The target is an archaeal DUF2007 domain-containing protein, and the sequence used here may represent a single domain of it. The binding site consists mainly of β-strands, together with a few loop residues. The binder is a nanobody, and both chains are numbered sequentially rather than by an antibody scheme. All structures and outcomes described here are computed, and none has been measured.

Target sequence: MEGAIIEVCSGDTAFTIVPENPPEISIEAIVERIEKSGFSCSLSSKFCHTFDGEFEMTLYPSGRLLVRAPNIEEAKKIAALHIGEWLAS

Starting nanobody: QVQLQESGGGLVQAGSSLRLACAATGSTSGIELRGWYRQAPGKQRGMVAIINTSGDADYADSVKGRFTISRDNAKNTVYLQMNSLKPEDTATYYCHAFLVADYGGVVRRRHYWGQGTQVTVSS

Folding the sequences together gives this model.
């Protein structure tokens, strides 16, 4: 596992990407990176940020990302971006 | 489906208080956040206060110390206590719910909005 666990809901359209370690950069920096990847932030609060775009996503302060994707292969691509780029310090 | 109903708006003098209420009905399990947003003419809708299931709250800087969000789980209702009202608080106030629900193994993310209640603060 490259610093994350992907948890699959029984309907196979929702995936939770759980980073092994808390992020070392600010949540606001992470939000900016997600937006640069083509997503729009639709809710912004200290509790979570929601995103609309190719996939619906919810980012939590722990770095956990809930992703609605059509299958696990697409979720794995998002997980790689999240761990490798969006959370990267 | 969630339905949100606001109440408690009105026309008041500066320095007065109002209490807004937002009752939720329908399939309300899975609501993670409840909140209040406001929109003044010519401005974008902005966050006023948000509360999570543990009772922790987040406030816009412009209302901190004057407004308090709270909830009554038995009535499925959130409140916004607005004290020391100023003319710049004049707006349509919308209640909001953010829900993540599992329906037959399919997780859904939903935002629900009320129809709005007008608050007008005269000087």

Each candidate is made by mutating the running best, initially the starting nanobody, and is compared with it.

Phe98Gln alters a CDR3 residue that rests against target Leu43, Cys48 and Thr50. The candidate ranks worse and cannot be placed on the target with confidence. A flexible, polar amide is probably a poor substitute for an aromatic ring over this largely nonpolar patch.

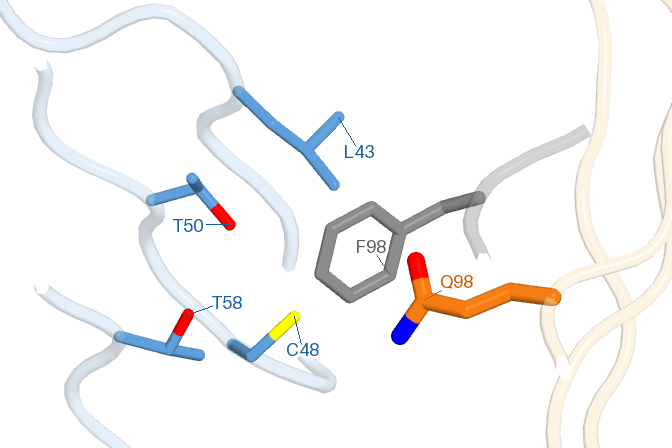
Phe98Gln near target Leu43, Cys48, Thr50 and Thr58, with the old side chain gray, the new one orange and target residues blue. Each close-up shows one of several predicted models, with close polar atoms joined by dashes; only those that persist from model to model count as bonds in the text.

Val107Pro replaces a CDR3 valine that contacts target Cys9 and Ala14 and hydrogen-bonds to Arg68 through its backbone. The mutation is predicted to be tolerated, without benefit, and is not kept. Proline preserves both nonpolar contacts but loses the hydrogen bond, while binder Arg109 gains a salt bridge to target Glu56. The lost bond may be dispensable or offset by that gain.

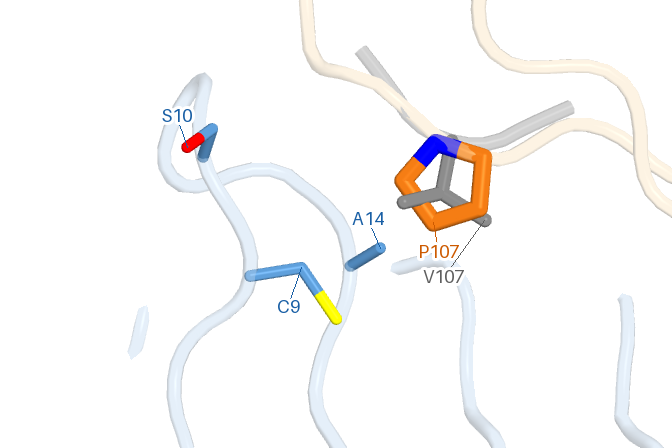
Val107Pro with target Cys9, Ser10 and Ala14.

In CDR1, Glu32Ser shortens a side chain that hydrogen-bonds to target Tyr60. The ranking is essentially unchanged, so the running best stands. Serine makes no persistent contact with the target, which suggests that this bond contributes little.

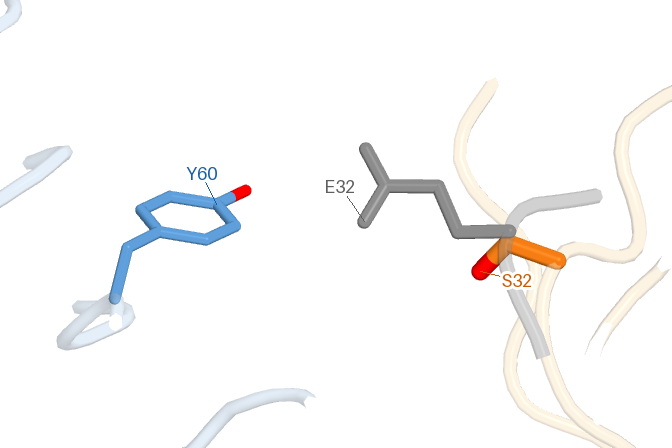
Glu32Ser with target Tyr60.

The next candidate is Asp56Glu/Asp58Glu/Phe98Ile. Both CDR2 aspartates lie against target Phe47, Asp58 also contacts Lys46 and hydrogen-bonds to its backbone, and Phe98 covers the patch around target Cys48. This combination underperforms in silico and yields no reliable pose. Losing the ring at position 98 would fit the Phe98Gln result, but the three effects cannot be separated.

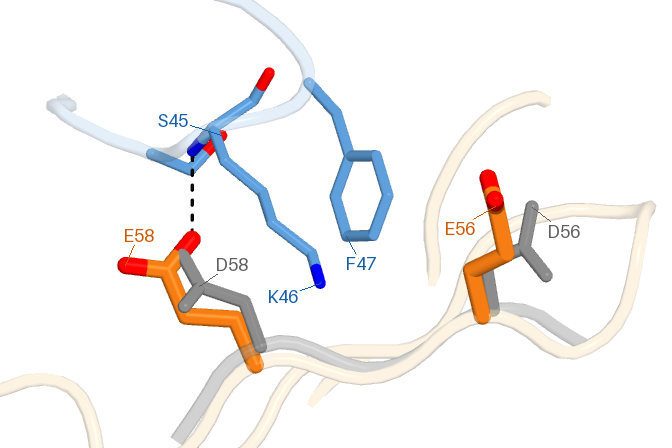
Asp58Glu and Asp56Glu with target Ser45, Lys46 and Phe47.

Arg108Gln neutralizes a CDR3 arginine that lies against target Arg68, where two positive charges meet. The candidate ranks about level with the running best and is not adopted. Its pose is uncertain, so the contacts cannot explain why removing an apparent repulsion brings no gain.

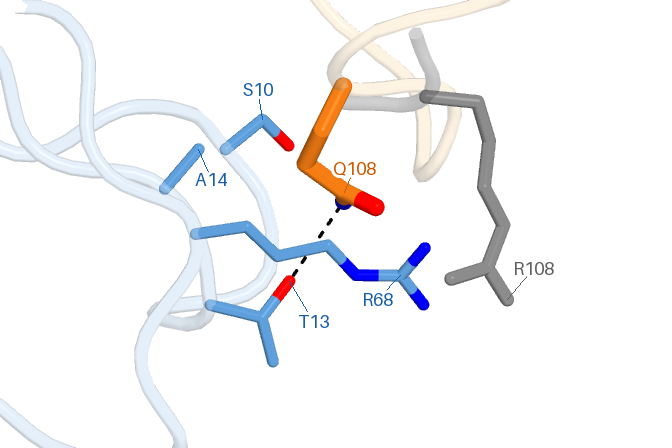
Arg108Gln with target Ser10, Thr13, Ala14 and Arg68.

Leu33Gly/Asp56Ser trims two neighbors of target Phe47, of which Leu33, in CDR1, also reaches target Leu43. The pair is predicted to be damaging, and no dependable complex emerges. Glycine removes a hydrophobic side chain and loosens the backbone, plausibly leaving Phe47 less well enclosed, although the serine may share responsibility.

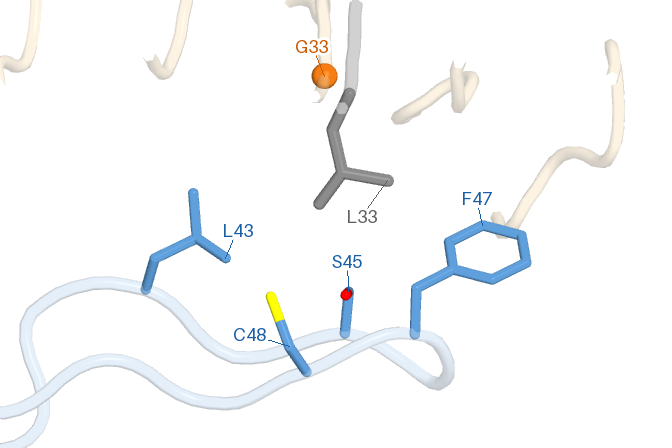
Leu33Gly with target Leu43, Ser45, Phe47 and Cys48.

Asp58Ser/Arg109Thr combines changes in CDR2 and CDR3. Asp58 engages target Lys46 and Phe47, while Arg109 contacts target Thr50 and Glu56, hydrogen-bonds to the backbones of Phe51 and Met57, and forms a salt bridge with Asp52. The candidate is predicted to bind more weakly, and its placement is unresolved. Both replacements are short and may fail to reach their polar partners.

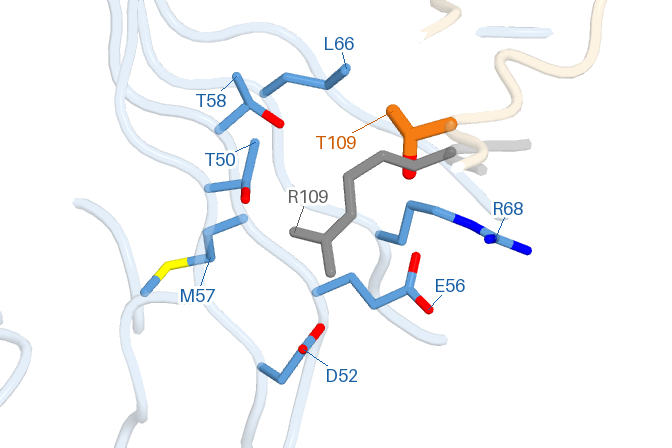
Arg109Thr with target Thr50, Asp52, Glu56, Met57, Thr58, Leu66 and Arg68.

In Asn52Phe/Val107Trp/Arg108Gln, the original residues touch target Phe47, the Cys9 and Ala14 patch, and Arg68, respectively. The result ranks worse, with no trustworthy pose. Because Arg108Gln alone makes little difference, suspicion falls on the two large aromatic groups, either of which could crowd a space occupied by a smaller residue.

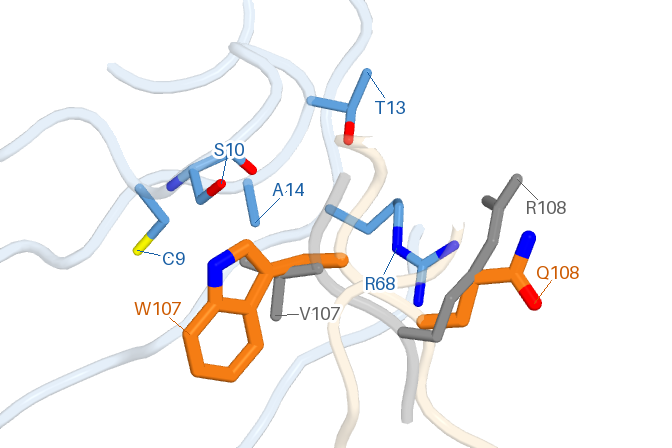
Val107Trp and Arg108Gln with target Cys9, Ser10, Thr13, Ala14 and Arg68.

Ile50Lys changes a CDR2 residue that sits against the ring of target Phe47. It underperforms in silico, and the model does not settle on a binding mode. Lysine probably gives up a snug hydrophobic contact and brings a charge into a partly buried position.

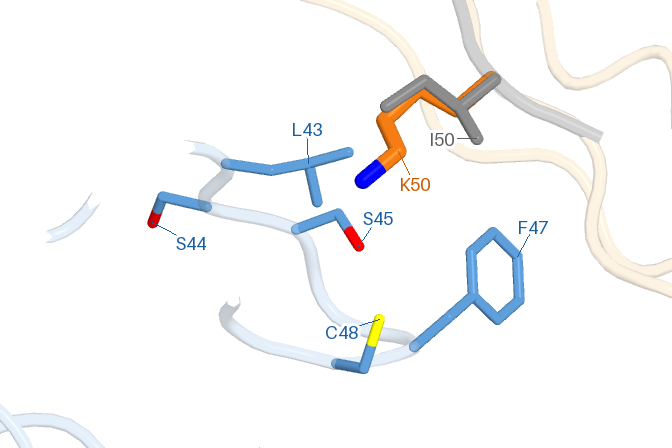
Ile50Lys, overlaid on the running best's pose, with target Leu43, Ser44, Ser45, Phe47 and Cys48.

Glu32Val/His96Lys/Arg109Tyr involves the partner of target Tyr60, a CDR3 histidine that only grazes target Leu43, and the arginine paired with target Asp52. Weaker binding is predicted, again without a credible pose. Given the neutral Glu32Ser result, the lost Tyr60 bond is an unlikely cause. The added charge at position 96 or the rigid ring at position 109 is more plausible, but neither is tested alone.

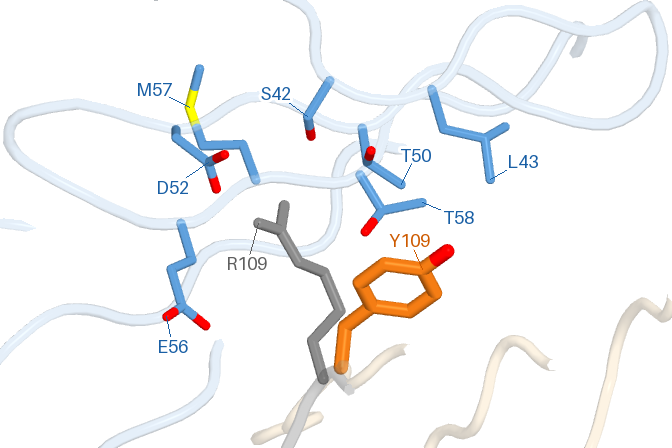
Arg109Tyr, overlaid on the running best's pose, with target Ser42, Leu43, Thr50, Asp52, Glu56, Met57 and Thr58.

Val106Gln lengthens a CDR3 residue that has only marginal contact with target Gly11, Thr13 and Arg68. Predicted binding is about the same, and the mutation is not retained. The glutamine hydrogen-bonds to target Thr13, and target Ser10 gains a hydrogen bond from binder Asp102 and a contact with Val107. Exposed hydrogen bonds compete with water, which may explain why these additions count for little.

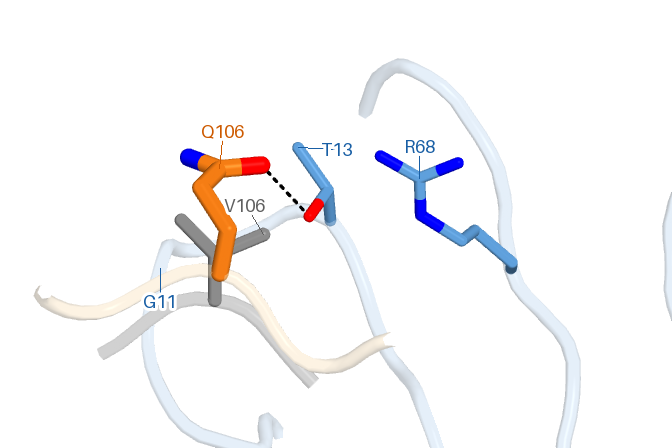
Val106Gln with target Gly11, Thr13 and Arg68.

Val107Leu modestly enlarges the side chain facing target Cys9 and Ala14. It is predicted to be neutral, leaving the running best in place. The pose is too uncertain to assign contacts, but the ranking agrees with Val107Pro in suggesting some latitude among aliphatic residues here.

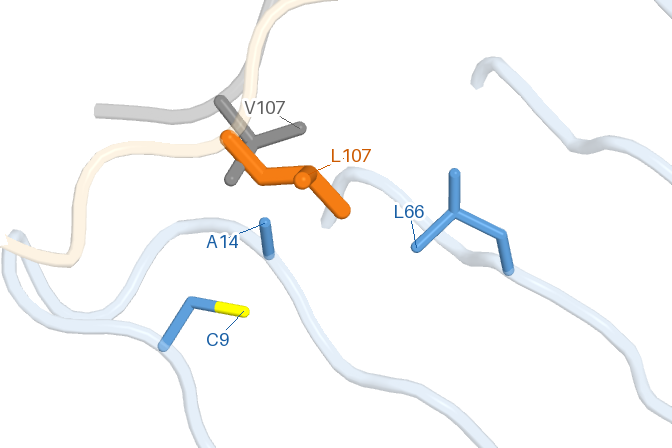
Val107Leu with target Cys9, Ala14 and Leu66.

Asp58Glu/Arg109Gln extends the acid beside target Lys46 and Phe47 and replaces the arginine that bridges to target Asp52. This candidate outperforms in silico and becomes the running best. Glu58 keeps the hydrogen bond to the Lys46 backbone and now lies against target Ser45 and Lys46. Gln109 forgoes the salt bridge, instead hydrogen-bonding to the side chain and backbone of target Thr58 and touching Leu66. Binder Val100 also meets Leu66, while Phe98 leaves target Leu43. A neutral amide, able to both donate and accept hydrogen bonds, may let CDR3 settle better onto the strands, although the gain cannot be assigned to either mutation.

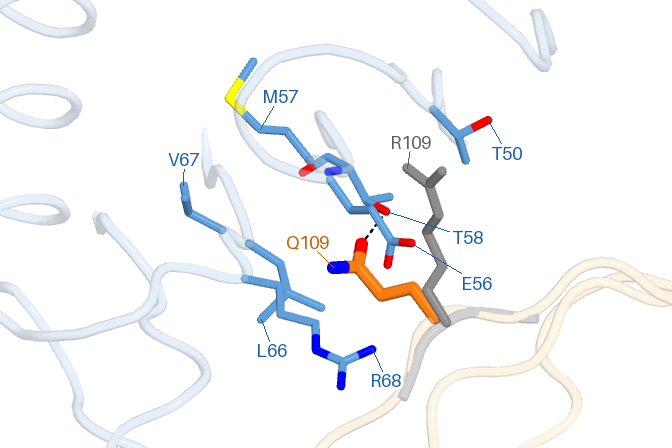
Arg109Gln with target Thr50, Glu56, Met57, Thr58, Leu66, Val67 and Arg68.

Val100Trp enlarges the CDR3 residue that now touches target Leu66. The candidate is predicted to bind more tightly and is carried forward. The tryptophan spreads across target Glu56, Met57, Thr58, Leu66, Val67 and Arg68 and hydrogen-bonds to Thr58. Binder Gln109 shifts from Leu66 and the Thr58 backbone toward target Thr50 and the Phe51 backbone, and the backbone of Val107 gains a bond to target Thr13. The broad indole ring probably fills space that valine leaves open while offering a hydrogen-bond donor.

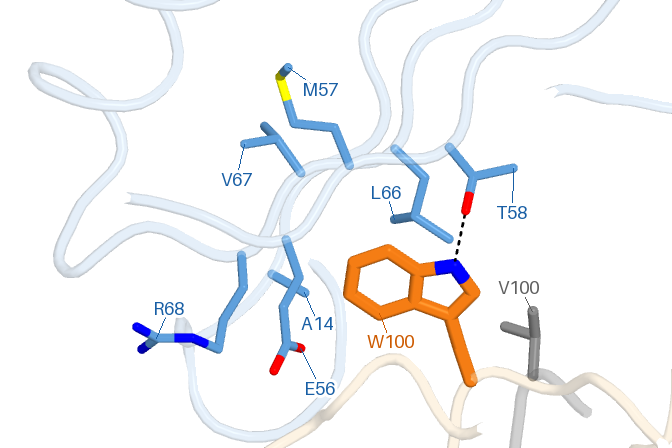
Val100Trp with target Ala14, Glu56, Met57, Thr58, Leu66, Val67 and Arg68.

Val107Leu/Gln109His/His111Val alters three CDR3 residues. At this stage Val107 contacts target Ser10, Thr13 and Ala14, Gln109 hydrogen-bonds to target Phe51, Asp52, Glu56 and Thr58, and His111 lies against target Leu43 while bonding to Ser42 and Thr50. The candidate ranks far worse. Leu107 preserves the valine's contacts, but His109 loses the bonds to Phe51 and Thr58, and Val111 has no lasting contact. Binder Phe98 trades target Thr58 for Leu43, and Trp100 loses target Val67. Since Val107Leu is neutral in an earlier background, the disrupted polar network at positions 109 and 111 is the likelier cause.

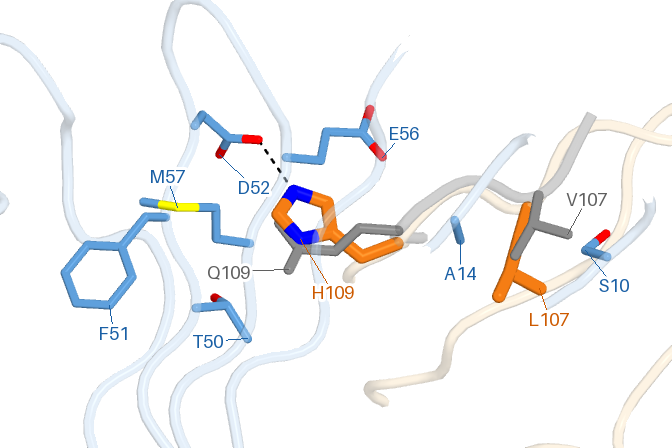
Gln109His and Val107Leu with target Ser10, Ala14, Thr50, Phe51, Asp52, Glu56 and Met57.

Leu33Pro/Glu58Arg changes the leucine against target Leu43 and Phe47 and the glutamate against target Ser45 and Lys46. It is predicted to be severely damaging, and no convincing pose remains. Proline could distort CDR1, and arginine puts a positive charge near Lys46, so either or both may be responsible.

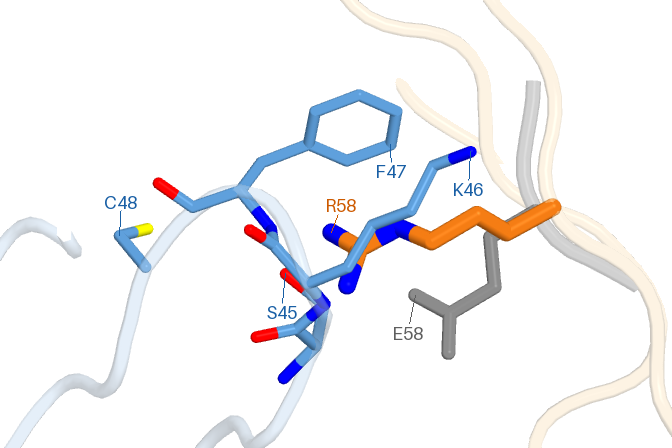
Glu58Arg, overlaid on the running best's pose, with target Ser45, Lys46, Phe47 and Cys48.

Trp100Leu substitutes an aliphatic group for the ring spanning target Glu56 to Thr58 and Leu66 to Arg68. The candidate underperforms in silico. Leucine retains only the Leu66 contact, and binder Phe98 loses touch with target Thr58. Together with the valine comparison, this suggests that hydrophobicity alone is insufficient and that the indole's breadth, perhaps with its hydrogen bond, matters.

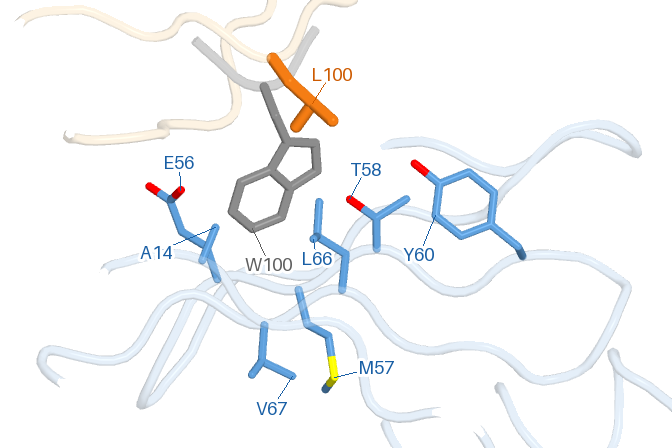
Trp100Leu with target Ala14, Glu56, Met57, Thr58, Tyr60, Leu66 and Val67.

Glu32Gln/Val106Thr/Val107Ile makes conservative changes to the partner of target Tyr60, the valine skimming target Thr13, and the valine contacting target Ser10, Thr13 and Ala14. The candidate ranks better and becomes the running best. Gln32 keeps the Tyr60 bond, Thr106 only brushes target Thr13 and Arg68, and Ile107 rests on Ala14, while binder Asp102 lacks a bond to Ser10 that the preceding design has. These contacts do not explain the improvement, and no single mutation can be credited.

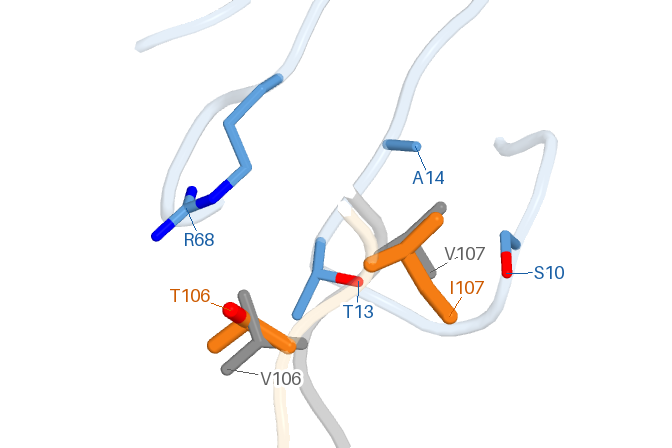
Val107Ile and Val106Thr with target Ser10, Thr13, Ala14 and Arg68.

This design, carrying Glu32Gln/Asp58Glu/Val100Trp/Val106Thr/Val107Ile/Arg109Gln, is the best overall. It ranks far better than the starting nanobody, and its interface is predicted with confidence.

Final nanobody: QVQLQESGGGLVQAGSSLRLACAATGSTSGIQLRGWYRQAPGKQRGMVAIINTSGDAEYADSVKGRFTISRDNAKNTVYLQMNSLKPEDTATYYCHAFLWADYGGTIRQRHYWGQGTQVTVSS

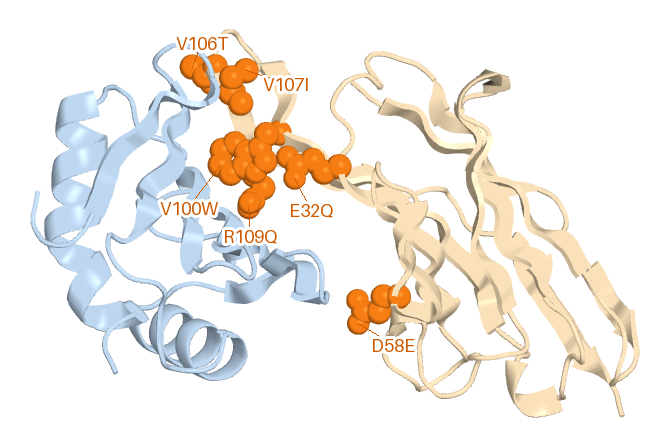
The final complex, with the target pale blue, the binder pale orange and side chains that differ from the start shown as orange spheres.

The predictions favor a binder that covers the target's strands with aromatic CDR3 side chains. The clearest preferences are tryptophan at position 100, over target Thr58 and Leu66, and phenylalanine at position 98, over target Cys48 and Thr50. Beside them, Gln109 and His111 supply hydrogen bonds to the strands, though the evidence for both comes from combined mutations. Around the target's Lys46 and Phe47 loop, the predictions favor hydrophobic Leu33 and Ile50, flanked by Asn52 and Asp56, with an acid at position 58. Positions 32, 106 and 108 appear more permissive, and position 107 accepts modest aliphatic residues.

The predictions argue against shrinking Trp100, making Phe98 polar or placing lysine at position 50. Less certainly, they also disfavor glycine or proline at position 33, arginine at 58, bulky aromatics at 52 or 107, short or ring-bearing residues at 109, and valine at 111.